The binder covered a largely loop-built surface of a DUF35 domain-containing protein from Ramlibacter henchirensis, comprising an extended N-terminal segment and a neighboring proline-rich patch.

Target sequence: MQQPTPPKASVARVDAGAPQRPAYACSHCQACGFNNFPPADVCPKCWSEKAELQDLSSQGVLYSYTTIGSADALQYVGYVDLPENVRVFGLLNTKQAPVCGVPVTLSAVRAPGSGPCFVFDLTARQGA

Starting 63-residue minibinder: MLIRSFRLEDKNGNKYLLYQWLDDKTGEVLMIEIRQPKDGKSELVAPFSDPEEIKEVLKLFFN

This is the structural model for those sequences.
């Protein structure tokens, strides 16, 4: 695990900042078409200021997972691919190891603590 | 959760994004991430979730 290093004093903030926005969103760059997560008012790919907030789908596909915690309190966390071509890290609300490629649905957004703030349930099949 | 982004730049012209992750109800900054563009992606460079680290980062960039 890589330890973060605080930026040197030679790094400076150069803007007043974007307005507050919901964290479960992406920004769509109107110059290059790239969707970015987390959202910003500038595109991290081309640095265009023509970036717009875009809502994210609540449903996605589990790309990968791992476990965190102690043996008697394991939690599953993983990356979810969304239709907007972004990848979001979240808690997988399951008691058993999920299968990569299964559909998942955002069920909660919580304060970050011992794990990520986005919570995904395994999507139940309806009426199929 | 709410999020705000800020642009950072070092003396060599390298660009970074600082993200504040905020509590919906209190507006408290619960986590700060600094990310650097890499290969068309915003790659995490430094997360700060300890309250004392958050205070230090806020003092550095917002005072």
């Amino acid at each position: 695990m890589q330890q973060p290093t605080p930026p040197k004093a030679s790094v400076a903030r150069v803007d007043a900042g974007a307005p507050q926005r919901p964290a479960y969103a992406c920004s769509h760059c109107q110059a290059c078409g790239f969707n970015n997560f987390p959202p910003a008012d500038v595109c991290p790919k081309c640095w265009s200021e023509k970036a717009e907030l875009q809502d994210l789908s609540s449903q996605g596909v589990l790309y990968s997972y791992t476990t965190i915690g102690s043996a008697d309190a394991l939690q599953y966390v993983g990356y979810v691919d969304l239709p907007e071509n972004v990848r979001v890290f979240g808690l997988l609300n399951t008691k058993q190891a999920p299968v990569c490629g299964v559909p998942v649905t955002l069920s909660a957004v919580r304060a970050p603590g011992s794990g990520p703030c986005f919570v995904f349930d395994l999507t139940a099949r309806q009426g199929a | 959760m709410l999020i705000r982004s800020f642009r950072l730049e070092d003396k060599n012209g390298n660009k970074y994004l600082l993200y504040q992750w905020l509590d919906d109800k209190t507006g408290e900054v619960l986590m700060i991430e600094i990310r650097q563009p890499k290969d068309g992606k915003s790659e995490l460079v430094a997360p700060f979730s300890d309250p004392e680290e958050i205070k230090e980062v806020l003092k550095l960039f917002f005072n």

The binder's first strand paired with the target backbone between A12 and A23, while its second and third strands lay against target P38, P44 and W47. All structures and effects were computed, and none was measured experimentally. Each variant was compared with the baseline, the best design up to that point. Replacements always refer to the binder.

K41F replaced a fourth-strand lysine that had no steady target contact. The score was essentially unchanged, and the starting design remained the baseline. The new ring only grazed target F34, probably burying too little surface to matter.

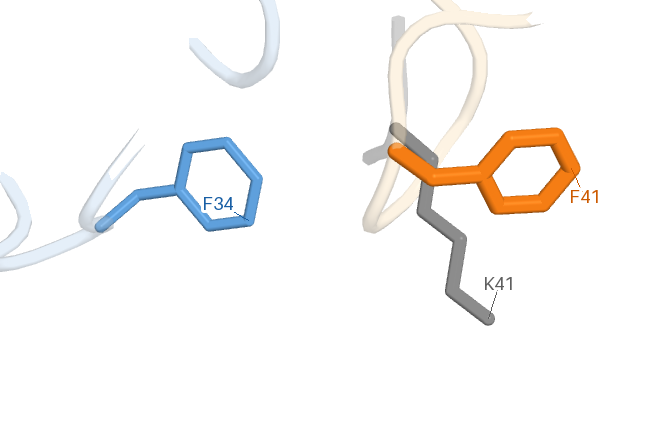
K41F near target F34, with the old side chain gray, the new one orange and target residues blue. These views use one predicted model apiece and draw its polar contacts as dashes; the text counts only contacts that most of the models share.

The next variant combined I3T, D24E, K41F and S49I. Only first-strand I3 had engaged the target, pairing with the backbone of R21 and resting against R21, A23, P38 and P39. This set was superior by the score and became the baseline. T3 kept the pairing and the A23 and P38 contacts, while E24 and I49 stayed clear. F41 now lay against target V86 and R87, a plausible gain in burial, although it had made no difference alone.

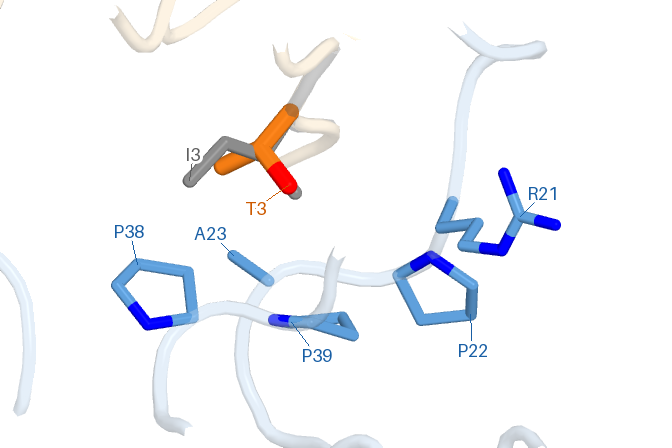
I3T beside target R21, P22, A23, P38 and P39.

R4K, F6A, E9D and M31I were introduced together. In the first strand, R4 had hydrogen-bonded to the backbone of target A16 and A18, F6 had covered V14, A16 and G17, and E9 had paired with A12 and R13; M31 had touched target P112. A large reduction in affinity was expected. The pose shifted, A6 scarcely reached target V14, and D9 lost steady contact, although K4 and I31 still met the target. Weakened strand pairing was a likely cause.

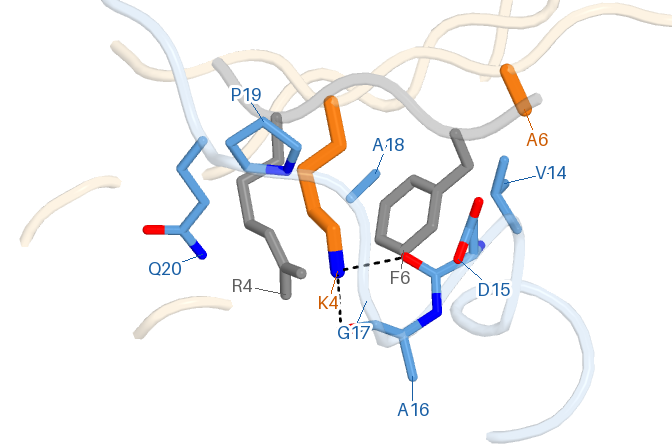
R4K and F6A along target residues V14 to Q20.

Y19F, L30Q and F62R followed. Second-strand Y19 had hydrogen-bonded to target N36 and the P38 backbone, L30 had touched P112, and helical F62 had rested on V14. The variant proved inferior by the score. Q30 kept its contact, but F19, lacking the hydroxyl, only leaned on target P38 and A40, and R62 left V14. Either loss could have contributed.

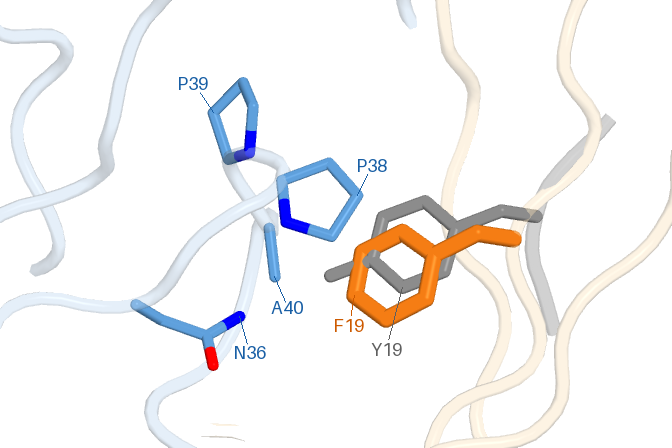
Y19F with target N36, P38, P39 and A40.

Another variant carried M1S, R7W, W21K and L60Y. M1 had paired with target A23, R7 had formed salt bridges with D15, D41 and E49, and W21 had covered A23, P38, C117 and F118; L60 had no steady contact. It was far inferior by the score, and no reliable binding mode emerged. Removing a cation from an acidic cluster while placing one on a nonpolar patch may have been responsible.

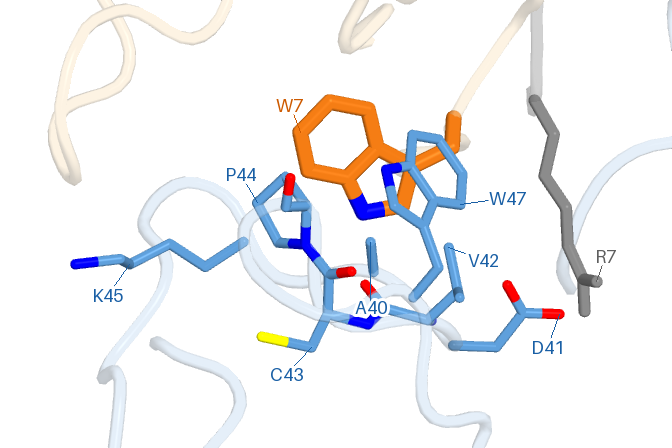
R7W, laid onto the earlier pose, near target D41, V42 and W47.

L60V shortened a helix residue that lacked a steady target partner. Predicted affinity stayed about the same, and the baseline was retained. Valine likewise made no lasting contact, consistent with a position outside the interface.

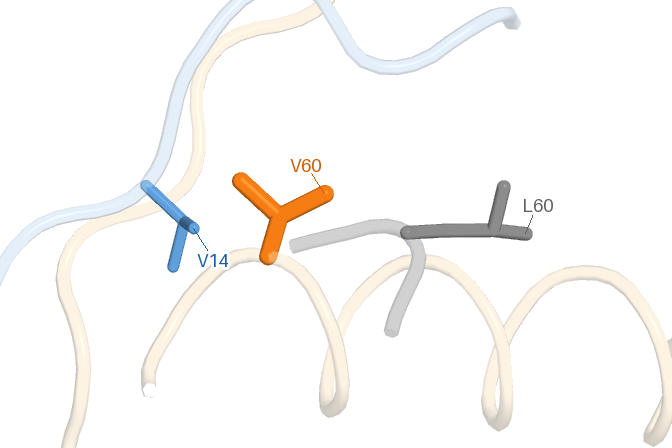
L60V near target V14, with the old binder laid onto the new pose.

R7K altered the arginine that bridged target D15, D41 and E49 and lay against V42 and W47. This single replacement was expected to reduce affinity. Lysine kept V42, W47 and E49 but lost D15 and D41, and binder S5 no longer paired with target A18. Positive charge alone seemed insufficient, perhaps because arginine's broad guanidinium group can engage several partners at once.

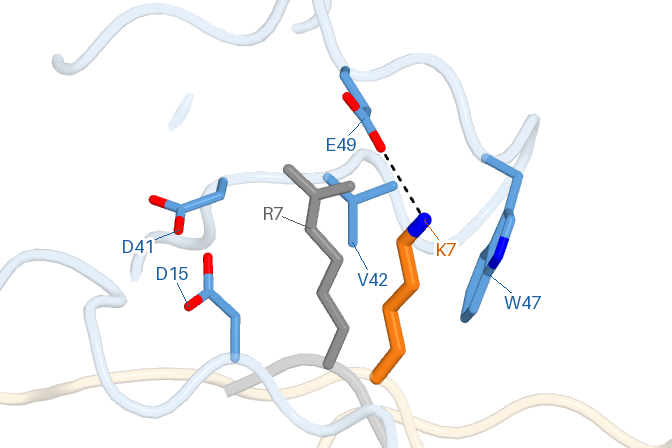
R7K among target D15, D41, V42, W47 and E49.

F41W enlarged the ring that sat on target V86 and R87. By the score, the result was inferior. The tryptophan left both residues and merely brushed target F34, and binder S42 lost its hydrogen bond to the target F37 backbone. The indole was probably too bulky for the phenyl ring's site.

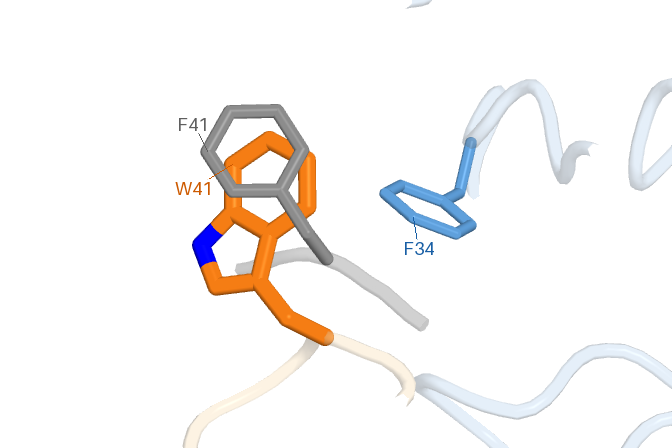
F41W near target F34, with the old binder laid onto the new pose.

P47Q replaced a fourth-strand proline with no steady target contact. It was expected to enhance affinity and was carried forward. Q47 also stayed off the target, and the mixed contact changes elsewhere did not explain the gain. Restoring a backbone NH may have suited the strand.

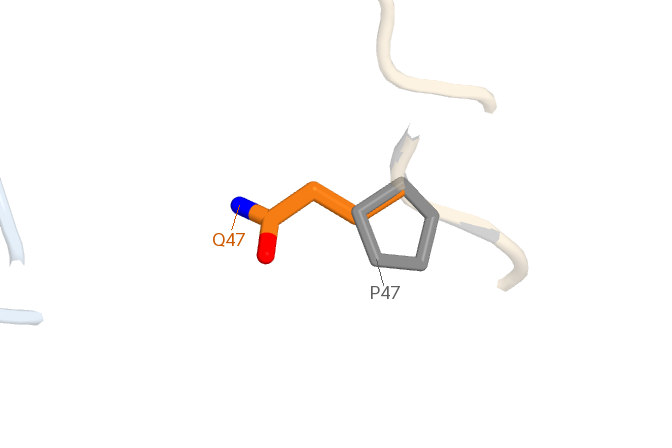
P47Q, with no target residue close enough to be drawn.

Y19S, M31I, G40M and F41Y were then combined. Y19 had bonded to target N36 and P38, M31 had touched P112, G40 had skimmed F34 and N85, and F41 had covered N85, V86 and R87. Expected affinity fell sharply. The latter three positions kept their contacts, whereas S19 hardly reached target P38 and made no hydrogen bond. A hydroxyl on so short a side chain apparently could not substitute for tyrosine, though this replacement was not isolated.

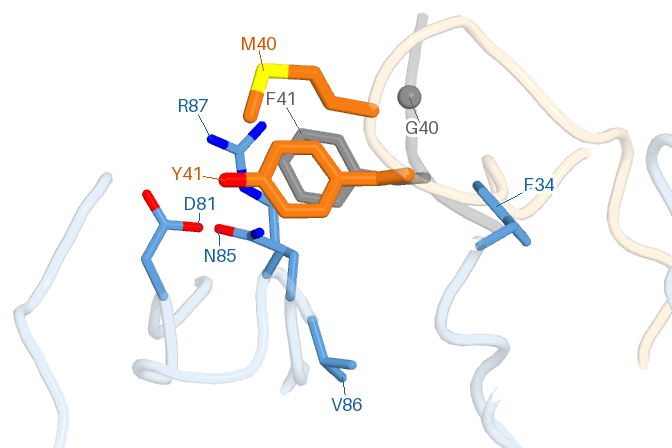
F41Y and G40M beside target F34, D81, N85, V86 and R87.

K11M, Y19F and F41M changed a loop lysine that grazed target S10, the tyrosine bonded to N36 and P38, and the ring on N85, V86 and R87. The combination was markedly inferior by the score. M11 settled against target S10, but F19 again lacked the hydrogen bonds, M41 lost steady contact, and binder S42 released target N36. These adjacent losses may have compounded one another.

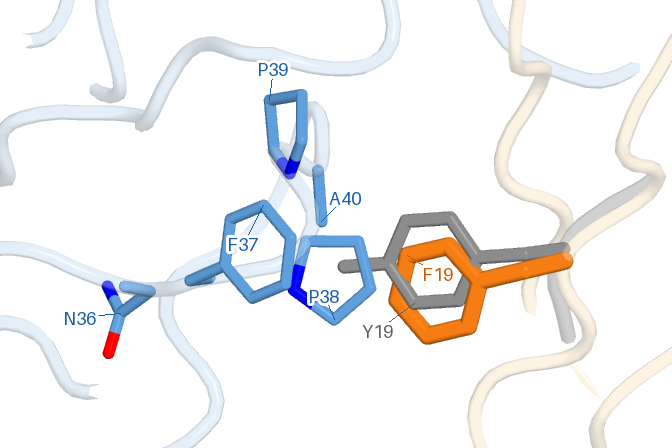
Y19F beside target N36, F37, P38, P39 and A40.

F6G, E9Q and F62L came next. Both phenylalanines had rested on target V14, F6 also on A16 and G17, and E9 had made a backbone bond and a salt bridge with R13. The replacements were expected to reduce affinity. All three new residues touched the target only faintly, and binder S5 lost its pairing with target A18. Uncovering V14, removing the charge pair and introducing a flexible glycine could each have loosened the strand.

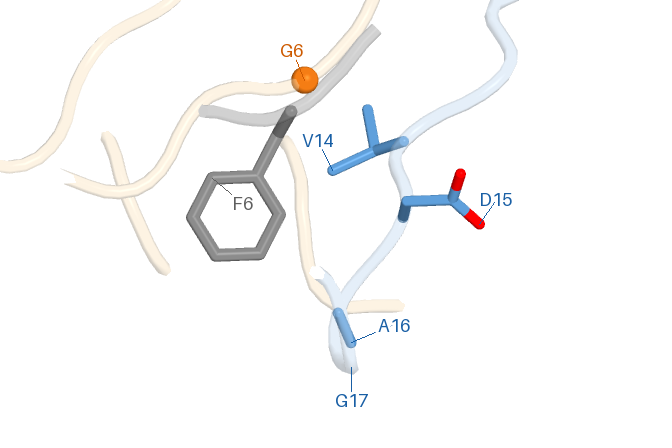
F6G opposite target V14, D15, A16 and G17.

R7K was tested again, now with Q47 present and the arginine bridging target D15 and E49. It was again inferior by the score. Lysine held E49 but gave up D15, including the backbone pairing, which supported a specific role for arginine.

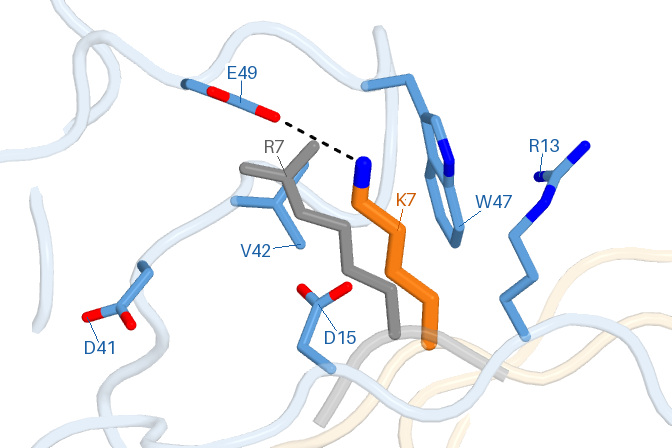
R7K with target R13, D15, D41, V42, W47 and E49.

S42V, F61H and F62W replaced a serine hydrogen-bonded to target N36 and the F37 backbone, and two helix phenylalanines that lay on V14. A large loss of affinity was predicted. The pose moved, the new valine touched target P44 without those bonds, and both new rings left V14. Loss of the serine hydroxyl, the nonpolar cover or both probably accounted for the decline.

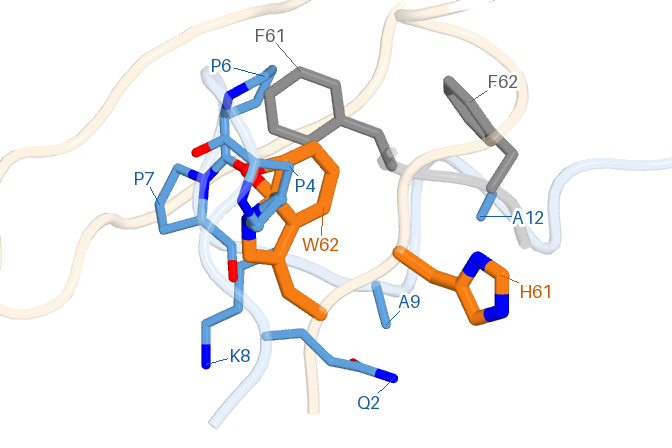
F61H and F62W near target P4, P7, A9 and A12, with the old binder laid onto the new pose.

R4Q, L8V and F61Y were applied together. R4 had bonded to the backbone of target A16 and A18, while L8 and F61 had both contacted A12 and V14. The variant was superior by the score and became the baseline. Q4 kept the A18 bond, V8 and Y61 both lay on target V11 and V14, and binder E9 regained its pairing with target A12. Valine's preference for strands may have helped, but no replacement could be credited individually.

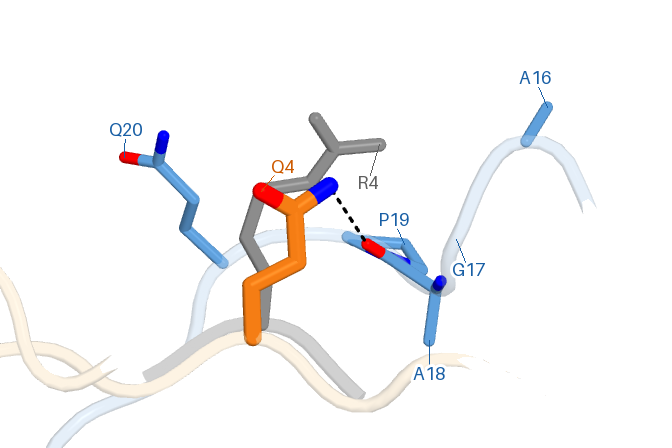
R4Q beside target A16, G17, A18, P19 and Q20.

E33L replaced a third-strand glutamate that had no steady target contact. The variant was far inferior by the score and yielded no dependable pose. Interface contacts offered no explanation; the glutamate may have supported the binder's own fold.

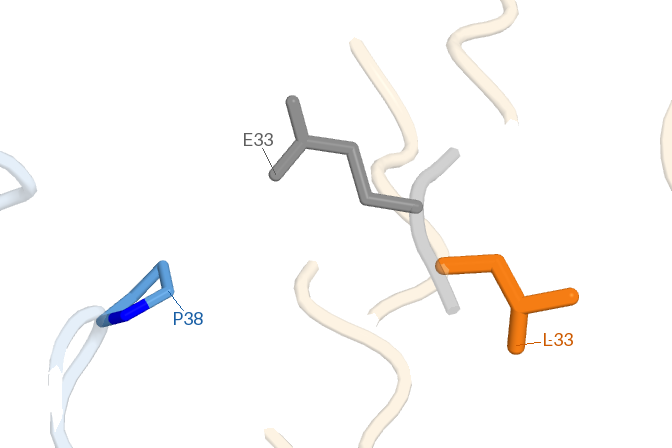
E33L near target P38, with the variant laid onto the earlier pose.

The best design overall carried I3T, R4Q, L8V, D24E, K41F, P47Q, S49I and F61Y. It was far superior to the start by the score, and its interface was predicted with confidence.

Final sequence: MLTQSFRVEDKNGNKYLLYQWLDEKTGEVLMIEIRQPKDGFSELVAQFIDPEEIKEVLKLYFN

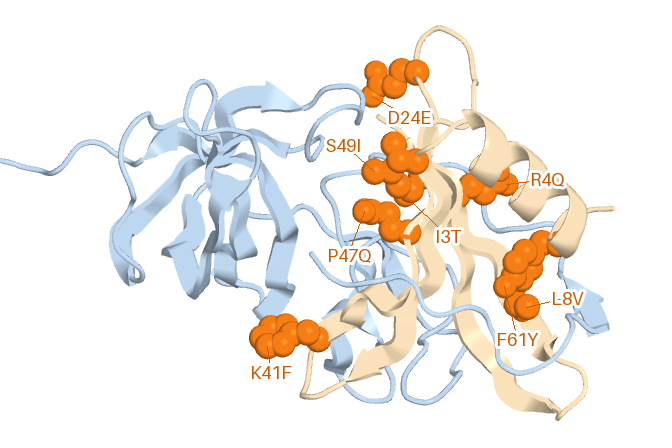
The final complex, with the target pale blue, the binder pale orange and side chains that differ from the start as orange spheres.

The predictions favored a binder strand paired along the target's N-terminal segment, with arginine at position 7 facing target D15, D41 and E49. Phenylalanine was preferred to tryptophan at position 41, against target N85, V86 and R87. Evidence from combined replacements also favored the hydroxyls of binder Y19 and S42 near target N36, binder E9 opposite target R13, and binder W21 over target P38 and F118. Target V14 was best covered by binder F6, V8, Y61 and F62. Changes to avoid included lysine at 7, small residues at 6, loss of tyrosine at 19 and leucine at 33. Positions without target contact were not necessarily free: valine was tolerated at 60, but glutamine at 47 and glutamate at 33 both mattered to predicted affinity.